Designing a minibinder against a putative kinase from Halobacteria

At the heart of this site is a lysine, part of the phosphate-binding loop that many kinases use to hold their nucleotide. A binder that settles here has to answer its positive charge, along with a mixed surface of acids, arginines and greasy side chains. The target is a putative kinase from Halobacteria, and the binder is a 68-residue minibinder. The structures are modelled, and each reported effect rests on how a structure prediction model scored the interface; nothing was measured.

Target sequence: MRANRVAYVLADPTACMPSPLLVACCGLPGVGKSTVSAYVAEQLPATRHRSDEVRHDLFDDPEYTPAEGRRTYDELLDRTRAGLDAGEAVVVDGTFKHVHDRDRIASVATETGATARFVHVTCPPATVRDRLRSRTDDASDADVEVYQQHREQFEPPDREHVTVDNSGSLEDTYRQVDRRLLPEQG

Starting binder: MTPEERRELLKETIRKMKARFEKAGFDREEIDFLLSSSIEDGLVVDKNGKEVPIADLLTPEAFEALYS

Co-folded model of the target and the binder:
């Protein structure tokens, strides 16, 4: 018994009240980032906020301007802050292509007293290309090329993070999450 | 051409880009990424999948050239 103040009344899962956990799932769309973020949110549990859902909540007919992107990420961060301020675990799922946006979500964690874990979900470019082409007969070489050109704009990770490789089976991906991201059960 | 008319041409161009990528099997998150990335670079994607400058959308004729 470490302490016997109010702990026995709170001897449920909240007997130790650590900082709320923020898991920021970053990566290009098409690498399996949403698969990882959904699994993490289920296992914690946590509320998940996705940038694509936020964009379409804010804008009925998006124009994809830089200003619209800023509004989308502002709202994503506001929802994240609200959950963390309430003491909840939060999973954030977005491309986070720019270091600036990753820095902004890290600041939310600091300001709310949360522990932040950054996750970069990866998949080899050739595997992504094969998966894109397998979805439909209508994808052209030019369509895949536009996607691949924009992959190069993803600014390299520059802060501490966990990598999850989604090039194998779903089971292999979940095993990486279990080992690297999820809290140990004491 | 008025700023309003140019904006309407750009909106229609974006609609065509979205339809193209939907047909190619990209999902919403992938399309959001593609569209926002191209627009951030000042580019749009023509009917052949080639990125061209947004500035080339100066007239209805330029729009037709990209999407006819």
């Amino acid at each position: 018994m470490r302490a016997n103040r109010v702990a026995y009344v709170l001897a449920d899962p909240t007997a130790c009240m650590p900082s709320p956990l923020l898991v920021a799932c970053c990566g290009l769309p098409g690498v399996g980032k949403s698969t990882v973020s959904a699994y993490v949110a289920e296992q914690l549990p946590a509320t998940r906020h996705r940038s694509d859902e936020v964009r379409h909540d804010l804008f009925d007919d998006p124009e994809y301007t830089p200003a619209e992107g800023r509004r989308t990420y502002d709202e994503l961060l506001d929802r994240t802050r609200a959950g963390l301020d309430a003491g909840e675990a939060v999973v954030v799922d977005g491309t986070f292509k720019h270091v600036h946006d990753r820095d902004r979500i890290a600041s939310v964690a600091t300001e709310t007293g949360a522990t932040a874990r950054f996750v970069h979900v990866t998949c080899p470019p050739a595997t992504v290309r094969d998966r894109l082409r397998s979805r439909t007969d209508d994808a052209s070489d030019a369509d895949v090329e536009v996607y691949q050109q924009h992959r190069e704009q993803f600014e390299p990770p520059d802060r501490e993070h966990v990598t999850v490789d989604n090039s194998g089976s779903l089971e292999d991906t979940y095993r990486q999450v279990d080992r690297r991201l999820l809290p140990e059960q004491g | 051409m008025t700023p309003e008319e140019r904006r309407e041409l750009l909106k229609e161009t974006i609609r065509k880009m979205k339809a193209r990528f939907e047909k190619a099997g990209f999902d919403r998150e992938e399309i959001d990424f593609l569209l926002s990335s191209s627009i951030e670079d000042g580019l749009v994607v023509d009917k052949n999948g080639k990125e061209v400058p947004i500035a080339d959308l100066l007239t209805p004729e330029a729009f037709e050239a990209l999407y006819s």

The lysine is the target's Lys33. The same site holds Arg50, Arg55 and Arg135, the acids Asp52, Asp61 and Glu63, and a greasier patch around Leu132, Val146 and Tyr147. The starting binder meets it mostly with two helices, and it serves as the first current lead.

1. The first variant was p.Phe21Tyr/p.Ser36Asp/p.Ser38Leu. On the binder's first helix, Phe21 only grazed the target's Asp143 and Val146. On the second, Ser36 rested on Tyr64 and Ser38 hydrogen-bonded to His150. In simulations of the complex, this variant was predicted to bind less favorably than the current lead, which stayed in place. Asp36 formed a salt bridge with the target's Arg55, but Leu38 found no steady partner, and binder Arg7 lost its salt bridge to Glu63. Those losses may have outweighed the new charge pair.

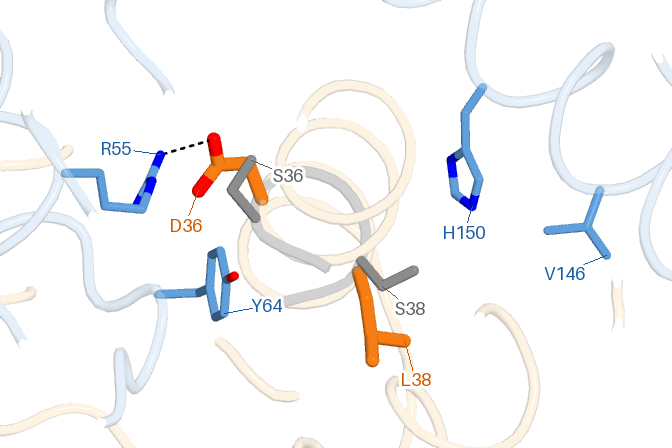
p.Ser36Asp/p.Ser38Leu in close-up, with the old side chains in gray, the new ones in orange and the target's Arg55, Tyr64, Val146 and His150 in blue. Throughout, dashed lines are the polar contacts of just the one model drawn; the description keeps to bonds found in a majority of the models.

2. Next came p.Arg28Phe/p.Glu29Arg/p.Val45Ala. At the start of the second helix, Arg28 paired with the target's Asp52 and rested on His56, while Glu29 formed salt bridges with Lys33 and Arg50. Val45, on a strand, was at the edge of contact with Val146. With these mutations applied, binding was predicted to go down sharply, so the lead was unchanged. The model gave no reliable placement, leaving no new contacts to read. Arg29 would put positive charge near Lys33 and Arg50, a likely source of repulsion.

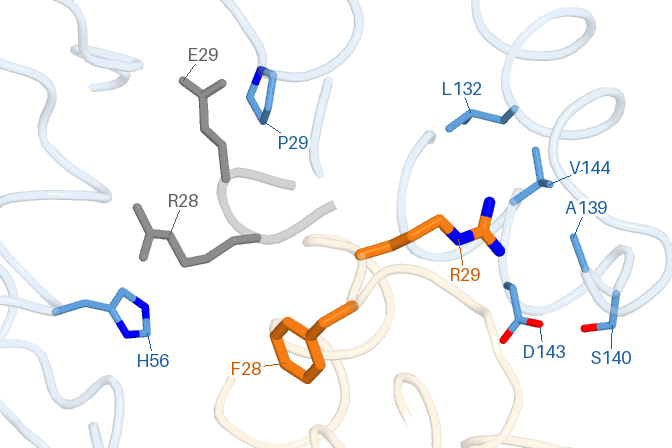
p.Arg28Phe/p.Glu29Arg laid onto the earlier pose, near the target's Pro29, His56, Leu132 and Asp143.

3. The variant p.Arg28Tyr/p.Asp32His/p.Phe33Ser altered three second-helix positions. Arg28 held the target's Asp52 and His56; Asp32 paired with Arg55 and hydrogen-bonded to His56 and Tyr64; Phe33 was buried against Leu28, Pro29, Thr95, Tyr147 and His150. This binder was evaluated as binding far more weakly than the current lead, a computed result that left the lead as it was. Again the pose was too uncertain to interpret. Serine is small and polar, so it probably could not replace the greasy surface of Phe33.

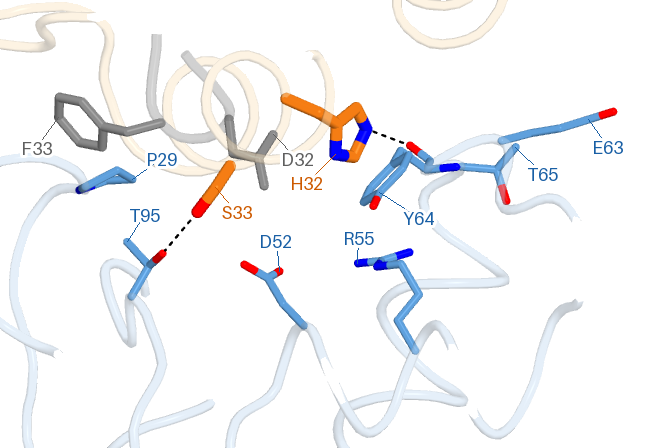
p.Asp32His/p.Phe33Ser beside the target's Pro29, Arg55, Tyr64 and Thr95.

4. Two acids changed length in p.Glu30Asp/p.Asp41Glu. Glu30 reached the target's Arg135 with a salt bridge and rested on Pro29 and Gly30, while Asp41, near the end of the same helix, hydrogen-bonded to Gln153. In the modelled complex, this variant was predicted to bind much less favorably than the current lead, which was kept. Asp30 paired with Lys33 instead of Arg135, and Glu41 still rested on Gln153. The shorter acid at 30 probably could not reach Arg135, though the shared change at 41 clouds the cause.

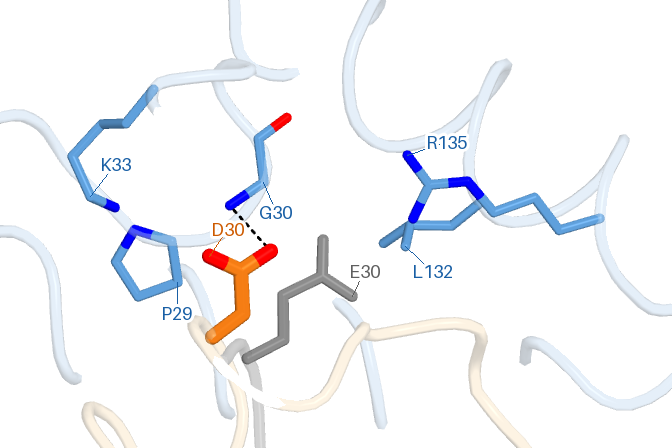
p.Glu30Asp beside the target's Pro29, Gly30, Lys33, Leu132 and Arg135.

5. The variant p.Lys11Arg/p.Phe26Trp/p.Glu40Ser touched three regions. Lys11, on the first helix, lay against the target's Glu63. Phe26, in the loop between the helices, was packed among Leu132, Asp143 and Tyr147. Glu40 formed a salt bridge with Lys97 and a hydrogen bond with His98. If these mutations are applied, binding is predicted to fall steeply, and the lead stood. No trustworthy pose emerged. Serine has no charge to offer Lys97, and tryptophan may be too bulky for the Phe26 pocket, but the two effects cannot be separated.

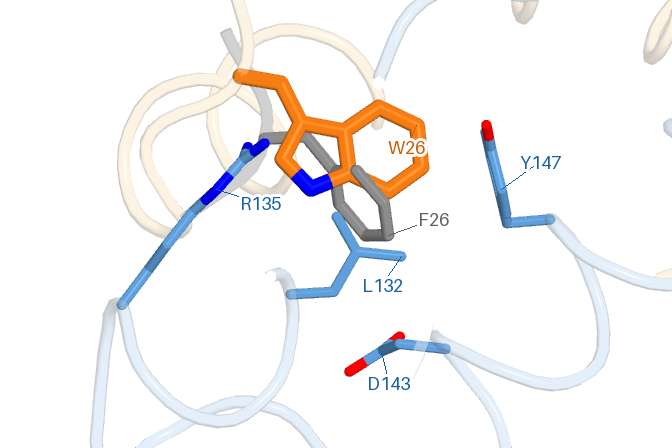
p.Phe26Trp laid onto the earlier pose, with the target's Leu132, Arg135, Asp143 and Tyr147.

6. The variant p.Lys11Met/p.Gly49Asp/p.Glu51Asn moved to the binder's edge. Lys11 lay against the target's Glu63. On the second strand, Gly49 came close to Ala142 and Val146, and Glu51 rested on Val146 while hydrogen-bonding to His150. This binder was evaluated as weaker than the current lead, again by prediction, and was not carried forward. Met11 kept its contact with Glu63, but Asp49 had no steady partner and Asn51 only brushed Gln149. The shorter Asn51 losing His150 is a plausible contributor.

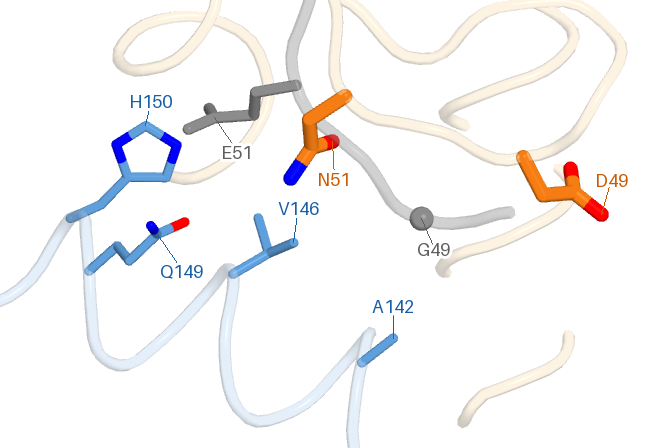
p.Gly49Asp/p.Glu51Asn near the target's Ala142, Val146, Gln149 and His150.

7. The variant p.Lys18Arg/p.Ser38Leu paired a first-helix change with one on the second. Lys18 had no steady contact with the target, and Ser38 hydrogen-bonded to His150. In simulations of the complex, it was predicted to bind more favorably than the running best, so it became the current lead with both mutations. Arg18 formed a salt bridge with the target's Asp61, and Leu38 now packed against His150. Added charge pairing and greasy contact may both have helped; neither was tested alone.

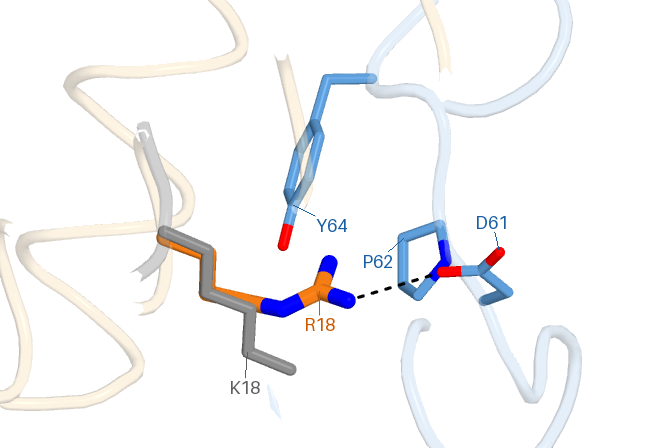
p.Lys18Arg beside the target's Asp61, Pro62 and Tyr64.

8. From the new lead came p.Leu38Ala/p.Asp41Glu. Leu38 packed against the target's His150, and Asp41 lightly touched His150 and Gln153. With both mutations applied, binding was predicted to drop greatly, and the lead held. Ala38 only skimmed His150, while Glu41 gained a hydrogen bond to Gln153. Alanine's smaller surface is a reasonable suspect, but the modest contact changes do not fully explain so large a drop.

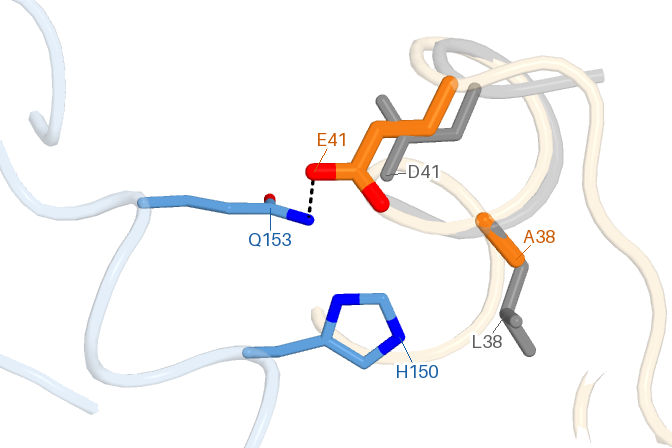
p.Leu38Ala/p.Asp41Glu with the target's His150 and Gln153.

9. The variant p.Phe21Tyr/p.Arg28Gln/p.Ser36Asp brought back two earlier mutations beside a new one. Phe21 rested on the target's Asp143, Arg28 paired with Asp52 and lay on His56, and Ser36 hardly met Arg55 and Tyr64. This binder was evaluated as binding more strongly than the current lead, by prediction, and all three mutations were carried forward. Tyr21 kept Asp143, Gln28 kept His56 but gave up the Asp52 salt bridge, and Asp36 paired with Arg55. That opposite-charge pair may have contributed, although it also appeared in the first variant, so it is not enough by itself.

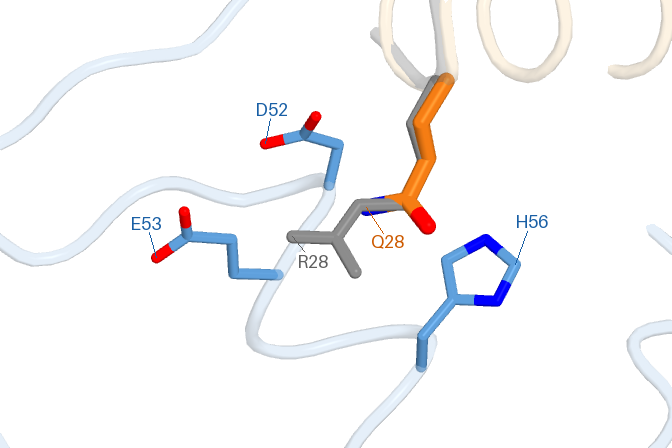
p.Arg28Gln near the target's Asp52, Glu53 and His56.

10. The variant p.Glu29Asp/p.Asp36Ser/p.Asp41Lys changed three second-helix acids. Glu29 bridged the target's Lys33 and Arg50, Asp36 paired with Arg55, and Asp41 lightly touched His150 and Gln153. In the modelled complex, it was predicted to bind far less favorably than the running best, which remained. The binder shifted: Asp29 kept Lys33 but lost Arg50, and neither Ser36 nor Lys41 held a steady contact. The shorter acid at 29 and the lost charge at 36 both fit the result.

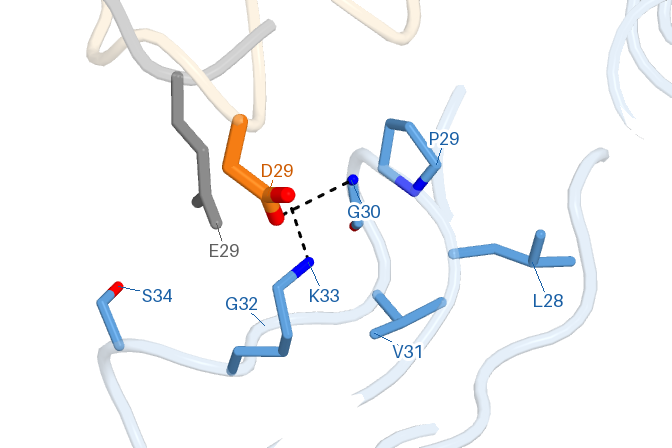
p.Glu29Asp beside the target's Pro29, Gly30 and Lys33.

11. The variant p.Lys23Arg/p.Phe26Ala/p.Glu29Met spanned the turn between the helices. Lys23 came near the target's Asp138, Phe26 packed among Leu132, Thr136, Val144 and Tyr147, and Glu29 bridged Lys33 and Arg50. If these mutations are made, binding is predicted to go down markedly; the lead did not change. The model was unsure where this binder sits. Methionine cannot answer two positive charges, and alanine offers little of phenylalanine's greasy surface.

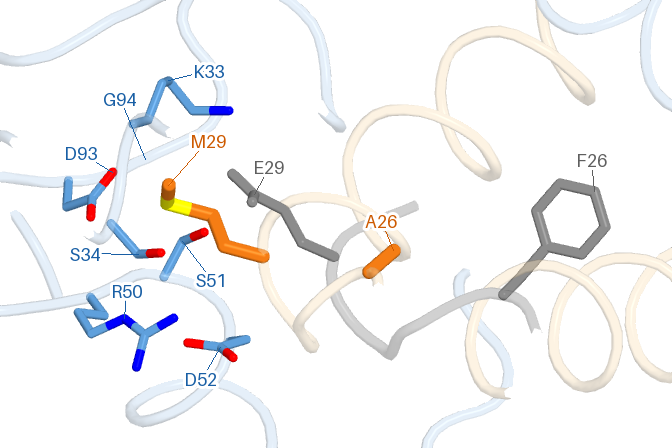
p.Phe26Ala/p.Glu29Met, with the target's Lys33, Arg50, Asp52 and Asp93.

12. Two aromatics entered in p.Gly25Trp/p.Glu29Tyr. Gly25, in the loop, sat close to the target's Arg135 and Thr136, and Glu29 held Lys33 and Arg50. This binder was evaluated as much weaker than the current lead, by prediction, and was set aside. Its pose could not be trusted in detail. Tyrosine lacks the negative charge those two basic residues had been paired with, though the bulky Trp25 may also have interfered.

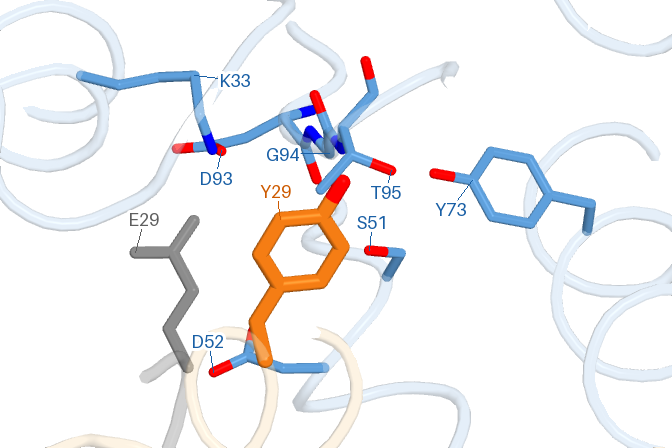
p.Glu29Tyr laid onto the earlier pose, near the target's Lys33, Asp52, Asp93 and Thr95.

13. The variant p.Asp27Tyr/p.Glu40Met removed two acids. Asp27, in the loop, was just within reach of the target's Arg135, and Glu40 formed a salt bridge with Lys97. In simulations of the complex, it was predicted to bind far less favorably than the current lead, which was retained. No dependable new contacts could be read. Losing negative charge opposite Lys97 is a likely part of the cause.

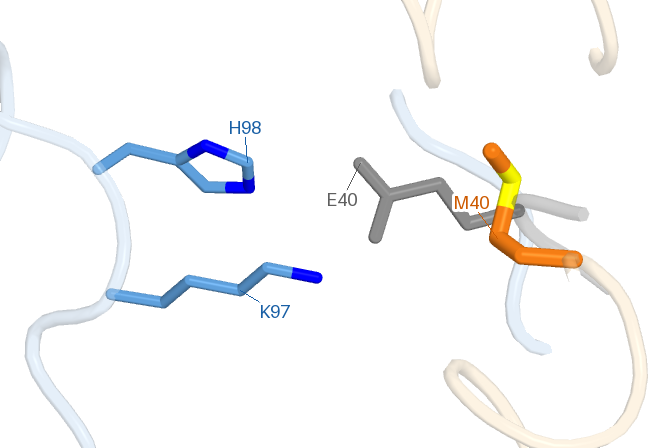
p.Glu40Met laid onto the earlier pose, with the target's Lys97 and His98.

14. The variant p.Lys23His/p.Asp27Asn/p.Glu30Met centered on the turn. Lys23 lay near the target's Asp138, Asp27 near Arg135, and Glu30 paired with Arg135 while resting on Pro29 and Tyr147. With these mutations, binding was predicted to decline heavily, and the lead stayed. The model reached no firm pose. Two acids near Arg135 became neutral, which probably weakened the charge match there.

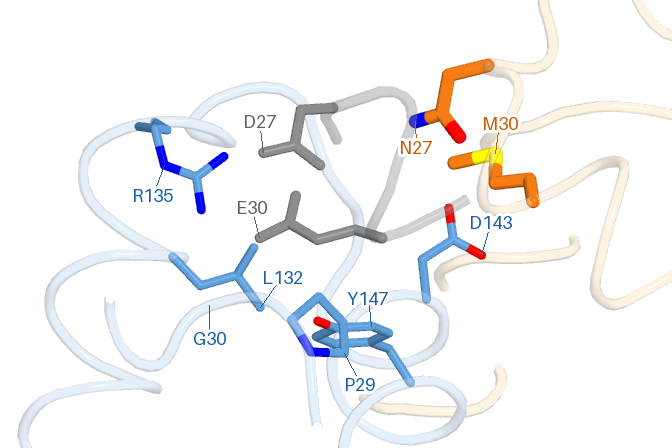
p.Asp27Asn/p.Glu30Met laid onto the earlier pose, near the target's Pro29, Arg135, Asp143 and Tyr147.

15. Two glutamines came in with p.Glu29Gln/p.Phe33Gln. Glu29 bridged the target's Lys33 and Arg50, and Phe33 was buried among Leu28, Pro29, Tyr147, His150, Arg151 and Phe154. This binder was evaluated as far weaker than the current lead, by prediction, and was not adopted. The binder shifted. Gln29 hydrogen-bonded to Arg50 and Asp93, and Gln33 to Lys33, but both salt bridges from 29 were gone, as was most of the packing at 33. Neutral hydrogen bonds probably did not make up for them.

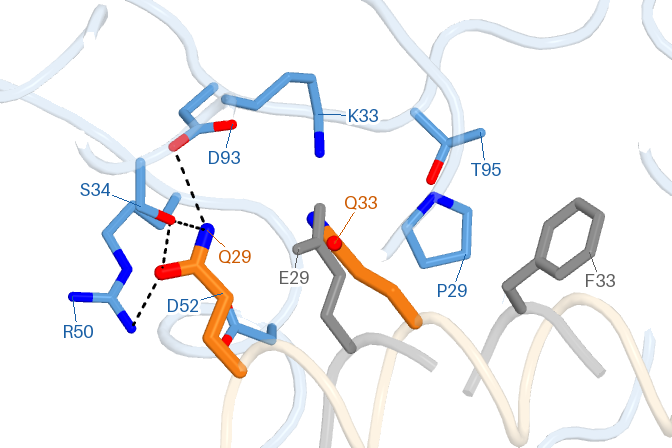
p.Glu29Gln/p.Phe33Gln with the target's Pro29, Lys33, Arg50 and Asp93.

The overall best was therefore the variant that introduced Tyr21, Gln28 and Asp36 on top of Arg18 and Leu38. It is predicted to bind far better than the starting design. In its final model, Arg18 hydrogen-bonds to the target's Tyr64, while the binder's Arg15 pairs with Asp61.

Final binder: MTPEERRELLKETIRKMRARYEKAGFDQEEIDFLLDSLIEDGLVVDKNGKEVPIADLLTPEAFEALYS

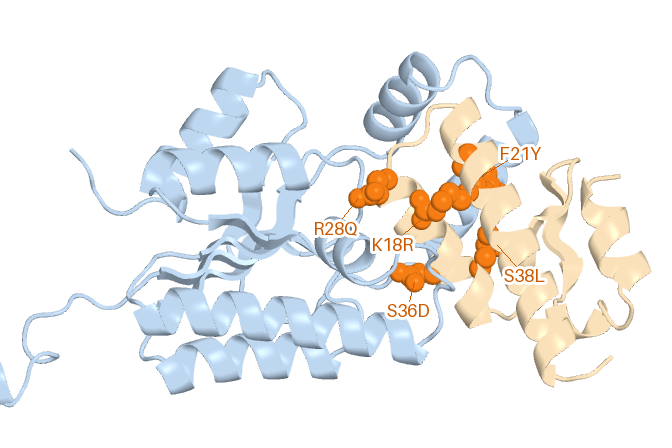
The whole final complex, with the target in pale blue, the binder in pale orange and the side chains that differ from the start as orange spheres.

What this target wants, as far as the predictions go, is a second helix that combines acids with a greasy core. Position 29 favors glutamate: arginine, aspartate, methionine, tyrosine and glutamine all came with large predicted losses, which fits a need for both negative charge and enough length to reach Lys33 and Arg50. Glutamate also looks preferable at 30, facing Arg135, and at 40, facing Lys97. Position 33 favors a large greasy side chain, and phenylalanine at 26 fared better than tryptophan or alanine. Every one of these changes had company, so the individual effects remain uncertain.

Around that core, the predictions favor arginine at 18 near Asp61 and Tyr64, leucine at 38 against His150, and aspartate at 36 opposite Arg55. Leucine 38 and aspartate 36 also appeared in a weaker variant, so their value seems to depend on their surroundings. Position 28 accepted glutamine within an improved combination. The changes to avoid are those that strip or reverse the acids facing the target's basic residues, shorten them, or put small or polar side chains where Phe33 is buried.